Side-chain swaps in a minibinder against restriction endonuclease subunit S

The target is restriction endonuclease subunit S from Pleurocapsales, possibly a single domain of it.

Target sequence: MGIPSEIQYIIERLNIELDYIQEQTQHGLGILKPLLNRFPNNNLLVQFYGYLNNSLFVVDVYKRRIQIIIELLQQENLSSEEIQATGEELSNLQGKTIESKIGLENIIQRLEALL

Starting binder sequence: QYFSLRELKLLLKKARKAVEANDPEGFAEAVAILYSYMIRRLLDDDDISEEEDEETSKVMRLANKAQKRMRRRLRRL

Predicted complex (target, then binder):
């Protein structure tokens, strides 16, 4: 049983965006960790650390949710309503992922300015 | 994009309850709003009081602790 093409496209875009977020977050942590070692009580750096670690957590959560959706869609007796609901959930995840990406890019830009 | 400090503290409480319930998706929903607030502050470049900045930082530090707990639980699922 195949996954509908429009849903498969959203899943592919989501995985690309989540991989990008993971890569950029690791890059940001590479800049941030030495700064935190030197200035461990700086409130801004601590807040950036919280955001970056939360970005890794969110990637893990969203990837697990996507895998659950893929496994659900491989069942052969899904109604059209059930399929529609998965597409709506994936679109919602996509919107949240884009918002997280924008915030992440802002933080990395600010970290790079400190170098 | 205006949130009161009271609303941020309520979101922290929801995130902590999600940890207790072993609910990573509920946790992610609650903290997404908390971190969205932080980013809005950074992007808007608005002045905030020293007191508000310190209280927001305390909320974020507690959210970071809860996130580490939730991440460990997620690995066990």
């Amino acid at each position: 049983m195949g996954i509908p093409s429009e849903i498969q496209y959203i899943i592919e875009r989501l995985n690309i965006e989540l991989d990008y977020i993971q890569e950029q977050t690791q890059h940001g942590l590479g800049i941030l960790k030495p700064l935190l070692n030197r200035f461990p009580n700086n409130n801004l750096l601590v807040q950036f650390y919280g955001y970056l670690n939360n970005s890794l957590f969110v990637v893990d959560v969203y990837k697990r949710r996507i895998q659950i959706i893929i496994e659900l869609l491989q069942q052969e007796n899904l109604s059209s309503e059930e399929i529609q609901a998965t597409g709506e959930e994936l679109s919602n995840l996509q919107g949240k992922t884009i918002e997280s990406k924008i915030g992440l890019e802002n933080i990395i830009q600010r970290l790079e300015a400190l170098l | 994009q205006y949130f009161s400090l009271r609303e941020l503290k309520l979101l922290l409480k929801k995130a902590r309850k999600a940890v207790e319930a072993n609910d990573p998706e509920g946790f992610a929903e609650a903290v997404a709003i908390l971190y969205s607030y932080m980013i809005r502050r950074l992007l808007d470049d608005d002045d905030i009081s020293e007191e508000e900045d310190e209280e927001t930082s305390k909320v974020m530090r507690l959210a970071n602790k809860a996130q580490k707990r939730m991440r460990r639980r997620l690995r066990r699922l």

Every structure and binding outcome here is a computed prediction, and none has been measured.

1. The starting binder is the reference until a variant beats it. Its Q67, on helix 3, hydrogen-bonds to the backbone of target N53 and rests against target N54 and F57. Would Q67S be predicted to bind better or worse? Result: Worse than the reference. Serine only grazes target N53 and F57, and is probably too short to replace glutamine's bond and packing.

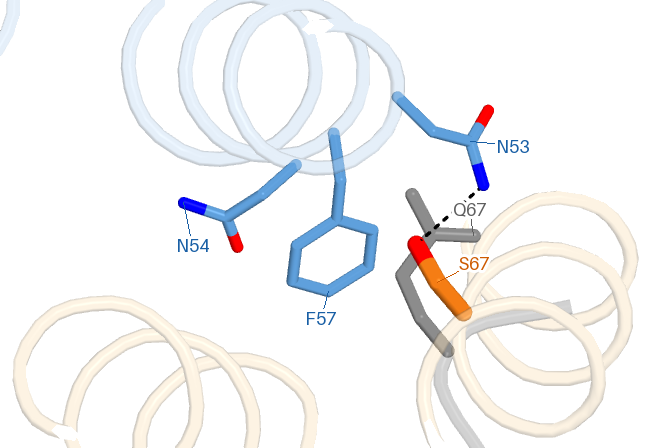
Q67S beside target N53, N54 and F57, with the old side chain gray, the new one orange and target residues blue. Each close-up shows one of several predicted models, with close polar atoms joined by dashes; only those that persist from model to model count as bonds in the text.

2. Binder R75, late in helix 3, just brushes target R64. Does R75Y show enhanced predicted affinity? Result: No, comparable. Tyrosine hydrogen-bonds to target D60 and lies against D60 and R64, but these added contacts bring no evident gain.

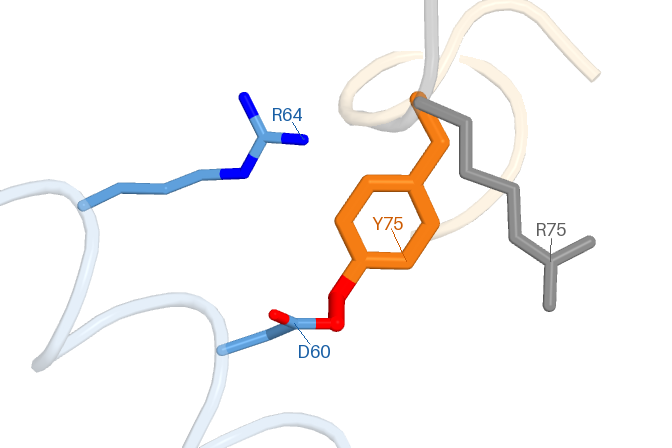
R75Y with target D60 and R64.

3. Binder L43, on helix 2, contacts target N106, and binder R71 leans on target F57. Would dropping L43I/R71K from the panel mean missing a better binder? Result: No, predicted binding is about the same. Both residues keep their partners, as might be expected when size and chemistry change so little.

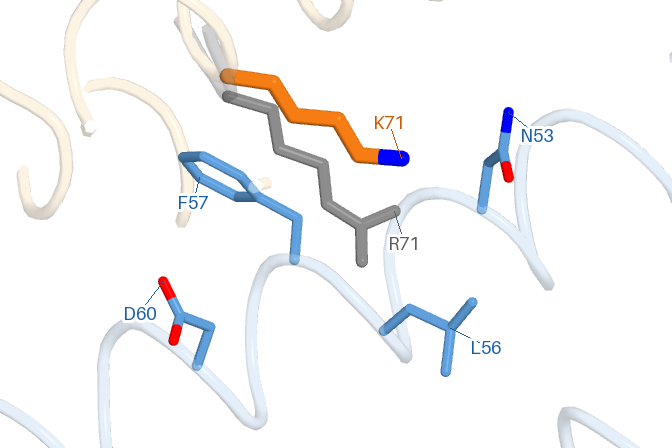
R71K with target N53, L56, F57 and D60.

4. Binder E25, on helix 2, lightly touches target V61 and R65. Is E25R beneficial, detrimental or neutral for predicted binding? Result: Detrimental. Arginine forms a salt bridge with target E89 but brings positive charge close to target R65. Replacing a favorable charge with a repulsive one may outweigh the new bridge.

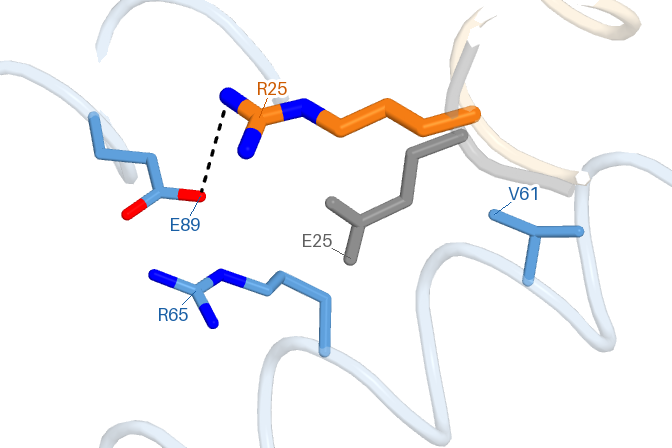
E25R with target V61, R65 and E89.

5. Binder L42, on helix 2, sits against target F48 and R110, with a backbone hydrogen bond to R110. Binder Q67 bonds to the backbone of target N53. Is binding predicted to improve with L42A/Q67R? Result: No, it worsens. Alanine makes only glancing contacts, and arginine lies along target N53, N54 and F57 without glutamine's bond. Either loss could be responsible.

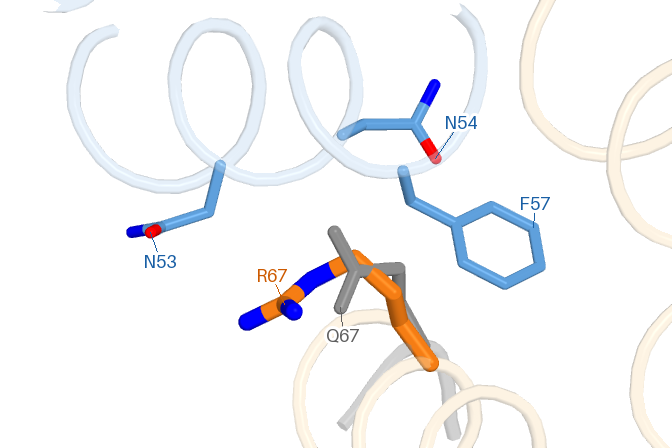
Q67R with target N53, N54 and F57.

6. Binder Q67 combines its bond to target N53 with packing on target N54 and F57. Would Q67Y be expected to bind better or worse? Result: Worse than the reference. Tyrosine covers target N53 and F57, but the bond disappears and binder R71 loses contact with F57. Bulk seems a poor substitute for a well-placed amide.

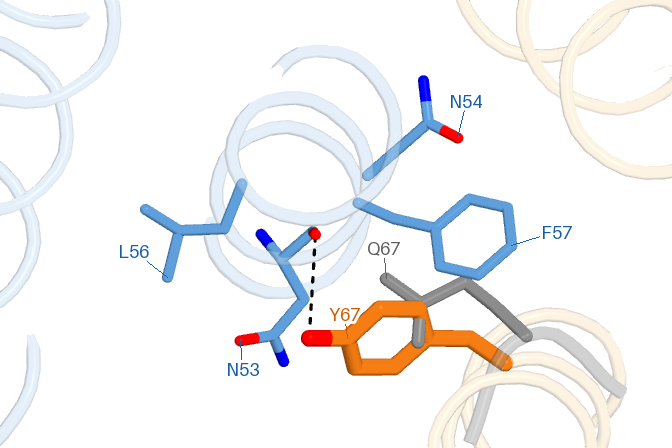
Q67Y with target N53, N54, L56 and F57.

7. Binder E54 hydrogen-bonds to target N43, while the binder's terminal L77 skims target R64. Does E54S/L77W enhance predicted affinity? Result: No, it is diminished. Serine hardly reaches target N43, tryptophan finds no lasting partner, and binder S57 loses its bond to target Q47. The weakened polar network is a plausible cause, though neither swap is tested alone.

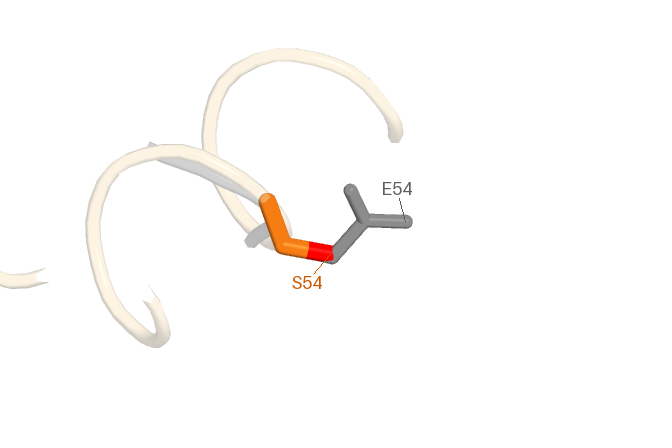
E54S, with the old binder laid onto the new pose and no target residue near enough to draw.

8. Binder E25 lies at the margin of target V61 and R65. Would dropping E25I mean missing a better binder? Result: No, predicted binding declines. Isoleucine packs against target V61, but binder M38 and I39 lose contact with target Y51 and G103, respectively. Since arginine also fares worse here, negative charge near target R65 may matter despite the light contact.

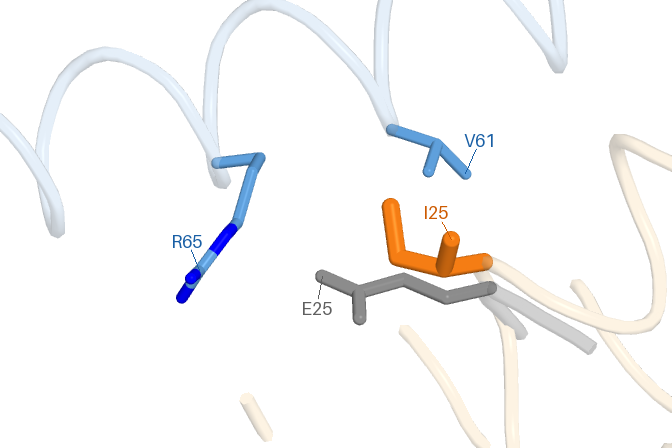
E25I with target V61 and R65.

9. Binder F27 rests on target F57. Binder L74 contacts target F57, D60, V61 and R64, with a backbone hydrogen bond to R64. Is F27M/L74E beneficial, detrimental or neutral for predicted binding? Result: Strongly detrimental. The model cannot place the binder reliably, so no new contacts can be described. Losing an aromatic ring and putting an acid near target F57 and D60 could both hurt.

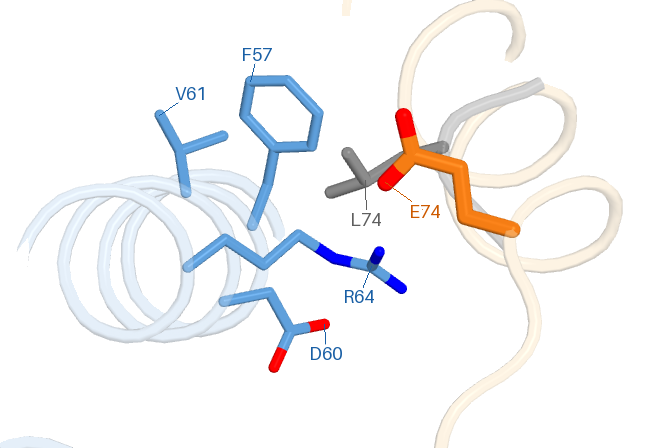
L74E, with the variant laid onto the earlier design's pose beside target F57, D60, V61 and R64.

10. Binder R71, on helix 3, lies against target F57. Is binding predicted to improve with R71L? Result: No, it worsens. Leucine still contacts F57, so packing does not explain the decline. Lysine is tolerated in variant 3, suggesting that a long, positive side chain suits this spot near target D60.

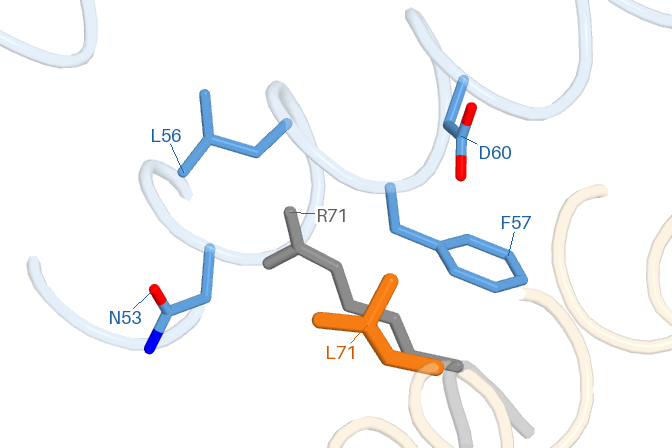
R71L with target N53, L56, F57 and D60.

11. Binder M38, on helix 2, nestles against target Q47 and Y51. Would M38H be predicted to bind better or worse? Result: Worse than the reference. Histidine hydrogen-bonds to target Q47 but gives up methionine's packing, and binder L42 loses its contact with target F48 and its bond to target R110. A rigid polar ring probably fits this hydrophobic patch less well than a flexible nonpolar chain.

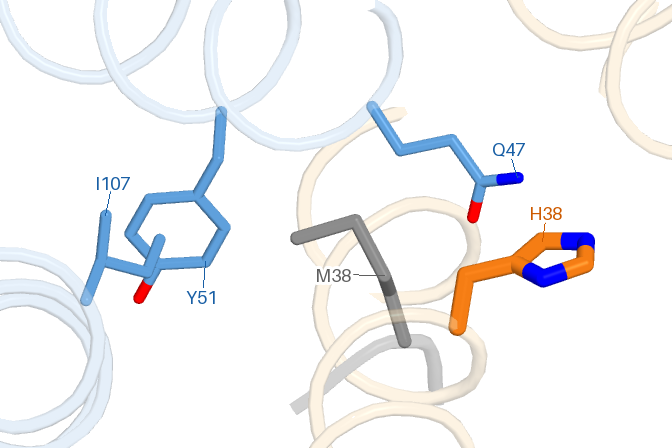
M38H with target Q47, Y51 and I107.

12. Binder F27 contacts target F57, and binder N64 grazes target V46 and G50. Does F27Y/N64R show enhanced predicted affinity? Result: No, diminished. Tyrosine stays on F57, but arginine has no consistent partner, and binder S57, R61 and Q67 lose packing against the target. Helix 3 may sit less snugly, though the two effects cannot be separated.

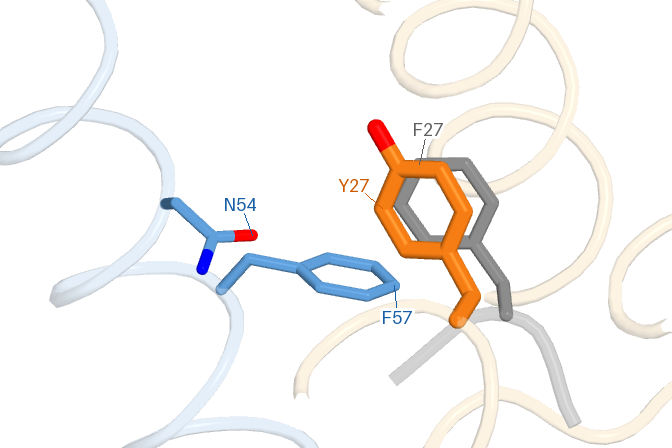
F27Y with target N54 and F57.

13. Binder S57, on helix 3, touches target N43 and hydrogen-bonds to target Q47. Would dropping S57T mean missing a better binder? Result: No, it is predicted to bind about the same. Threonine keeps the hydroxyl, bonds to both residues and adds packing on target V46. The extra methyl group apparently fits but offers little by itself.

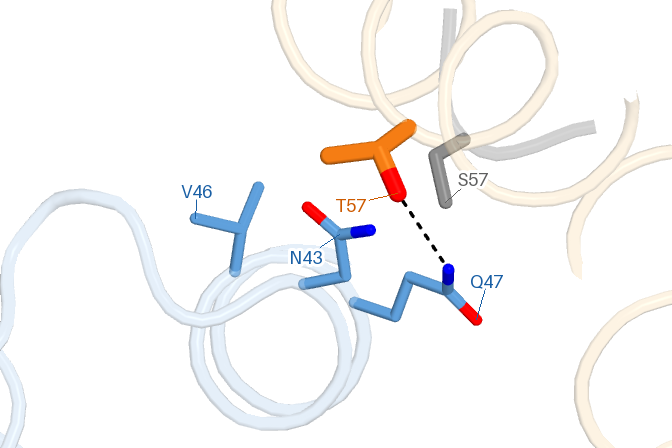
S57T with target N43, V46 and Q47.

14. Binder Q67 bonds to the backbone of target N53, and both it and binder R71 contact target F57. Is Q67S/R71L beneficial, detrimental or neutral for predicted binding? Result: Strongly detrimental. Serine manages a hydrogen bond to target N53 but lacks glutamine's packing, while leucine remains on F57. Each swap is unfavorable alone, and their costs appear to accumulate.

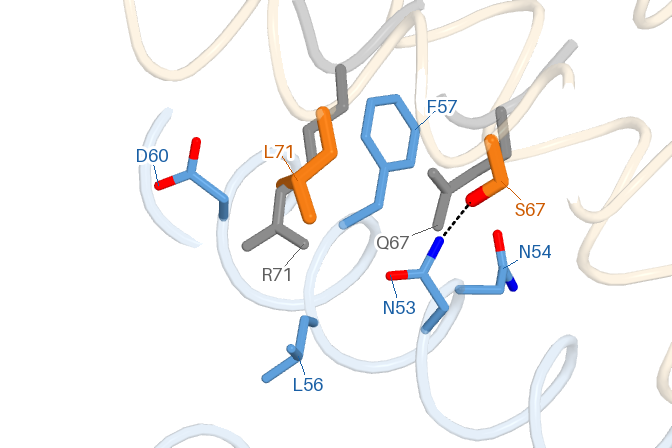
Q67S/R71L with target N53, N54, L56, F57 and D60.

15. Binder E25 brushes target V61 and R65, while binder L42 contacts target F48 and makes a backbone bond to target R110. Is binding predicted to improve with E25Q/L42F? Result: No, it worsens. Glutamine makes only faint contacts. Phenylalanine packs against target L44, F48 and R110, but the backbone bond is gone. That loss, the missing negative charge, or both may be responsible.

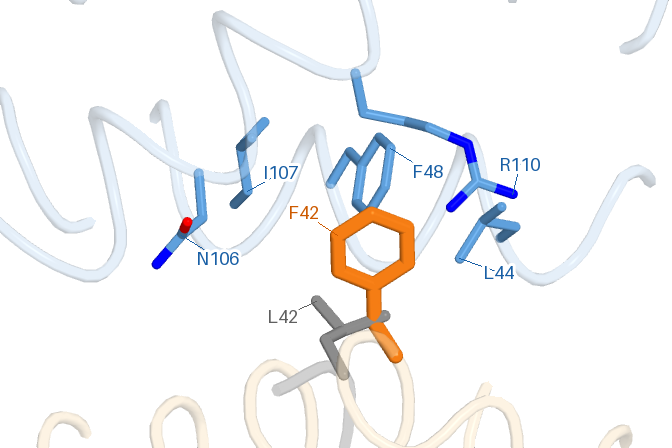
L42F with target L44, F48, N106, I107 and R110.

16. Binder S57 meets target N43 and Q47, while binder M60, a helical turn away, has no stable target contact. Would S57T/M60F be predicted to bind better or worse? Result: Far better, and it becomes the reference. Threonine repeats its contacts from variant 13, and phenylalanine settles against target Q47. Because S57T alone is neutral, the gain points to F60, whose ring probably fills unused space at the interface. Whether it needs T57 is untested.

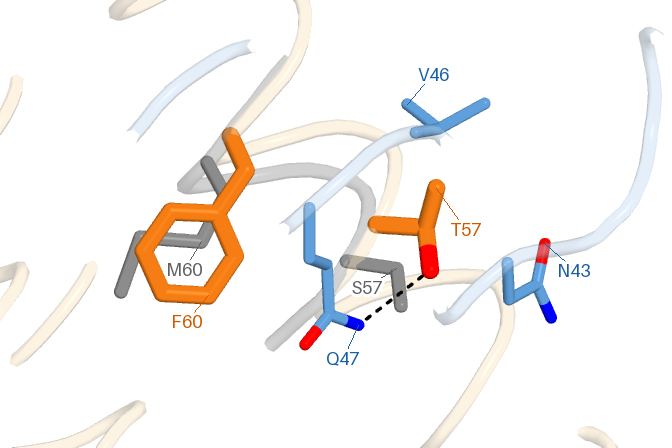
S57T/M60F with target N43, V46 and Q47.

17. In the new reference, binder Y35 on helix 2 hydrogen-bonds to the backbone of target G50 and covers target G50, Y51 and N54. Does adding Y35N enhance predicted affinity? Result: Yes, enhanced, and this swap is also kept. Asparagine hydrogen-bonds to target N54, S55 and the backbone of Y51, while still packing on Y51 and N54. Binder A28 gains contact with target F57, V58 and V61, although binder N64 and L74 lose some packing. The compact amide likely suits this polar site and may let helix 2 sit closer.

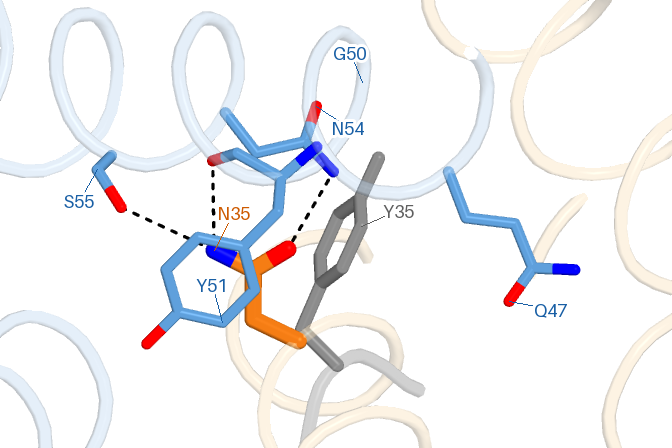
Y35N with target Q47, G50, Y51, N54 and S55.

The best design is Y35N/S57T/M60F. It is predicted to bind far better than the starting binder, with a confidently modelled interface.

Final binder sequence: QYFSLRELKLLLKKARKAVEANDPEGFAEAVAILNSYMIRRLLDDDDISEEEDEETTKVFRLANKAQKRMRRRLRRL

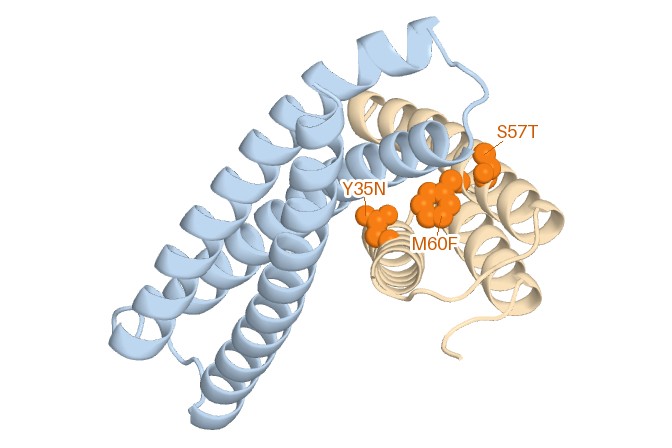
The final complex, with the target pale blue, the binder pale orange and side chains that differ from the start as orange spheres.

The predictions favor a binder that pairs hydrophobic packing with well-placed polar groups along the target helix running from N43 to R65. On binder helix 2, that means a small amide at 35 for target Y51, N54 and S55, and nonpolar M38, I39 and L42 over the patch formed by target F48, Y51 and I107. On binder helix 3, they favor an aromatic ring at 60 against target Q47 and G50, a small hydroxyl side chain at 57 for target N43 and Q47, and glutamine at 67 to reach the backbone of target N53.

Target F57 is surrounded by binder P24, F27, A28, Q67, M70, R71 and L74, and the models favor keeping that largely nonpolar cover. They also prefer a positive residue at binder position 71, which forms a salt bridge with target D60 in the final design, and glutamate at 25 near target R65. Swaps to avoid include a shorter or bulkier residue at binder position 67, histidine at 38, leucine at 71 and loss of the acid at 25. Changes at binder positions 27, 42, 54 and 74 also call for caution, though they are tested only in pairs. Extra contacts alone, as with R75Y or S57T, do not ensure better predicted binding.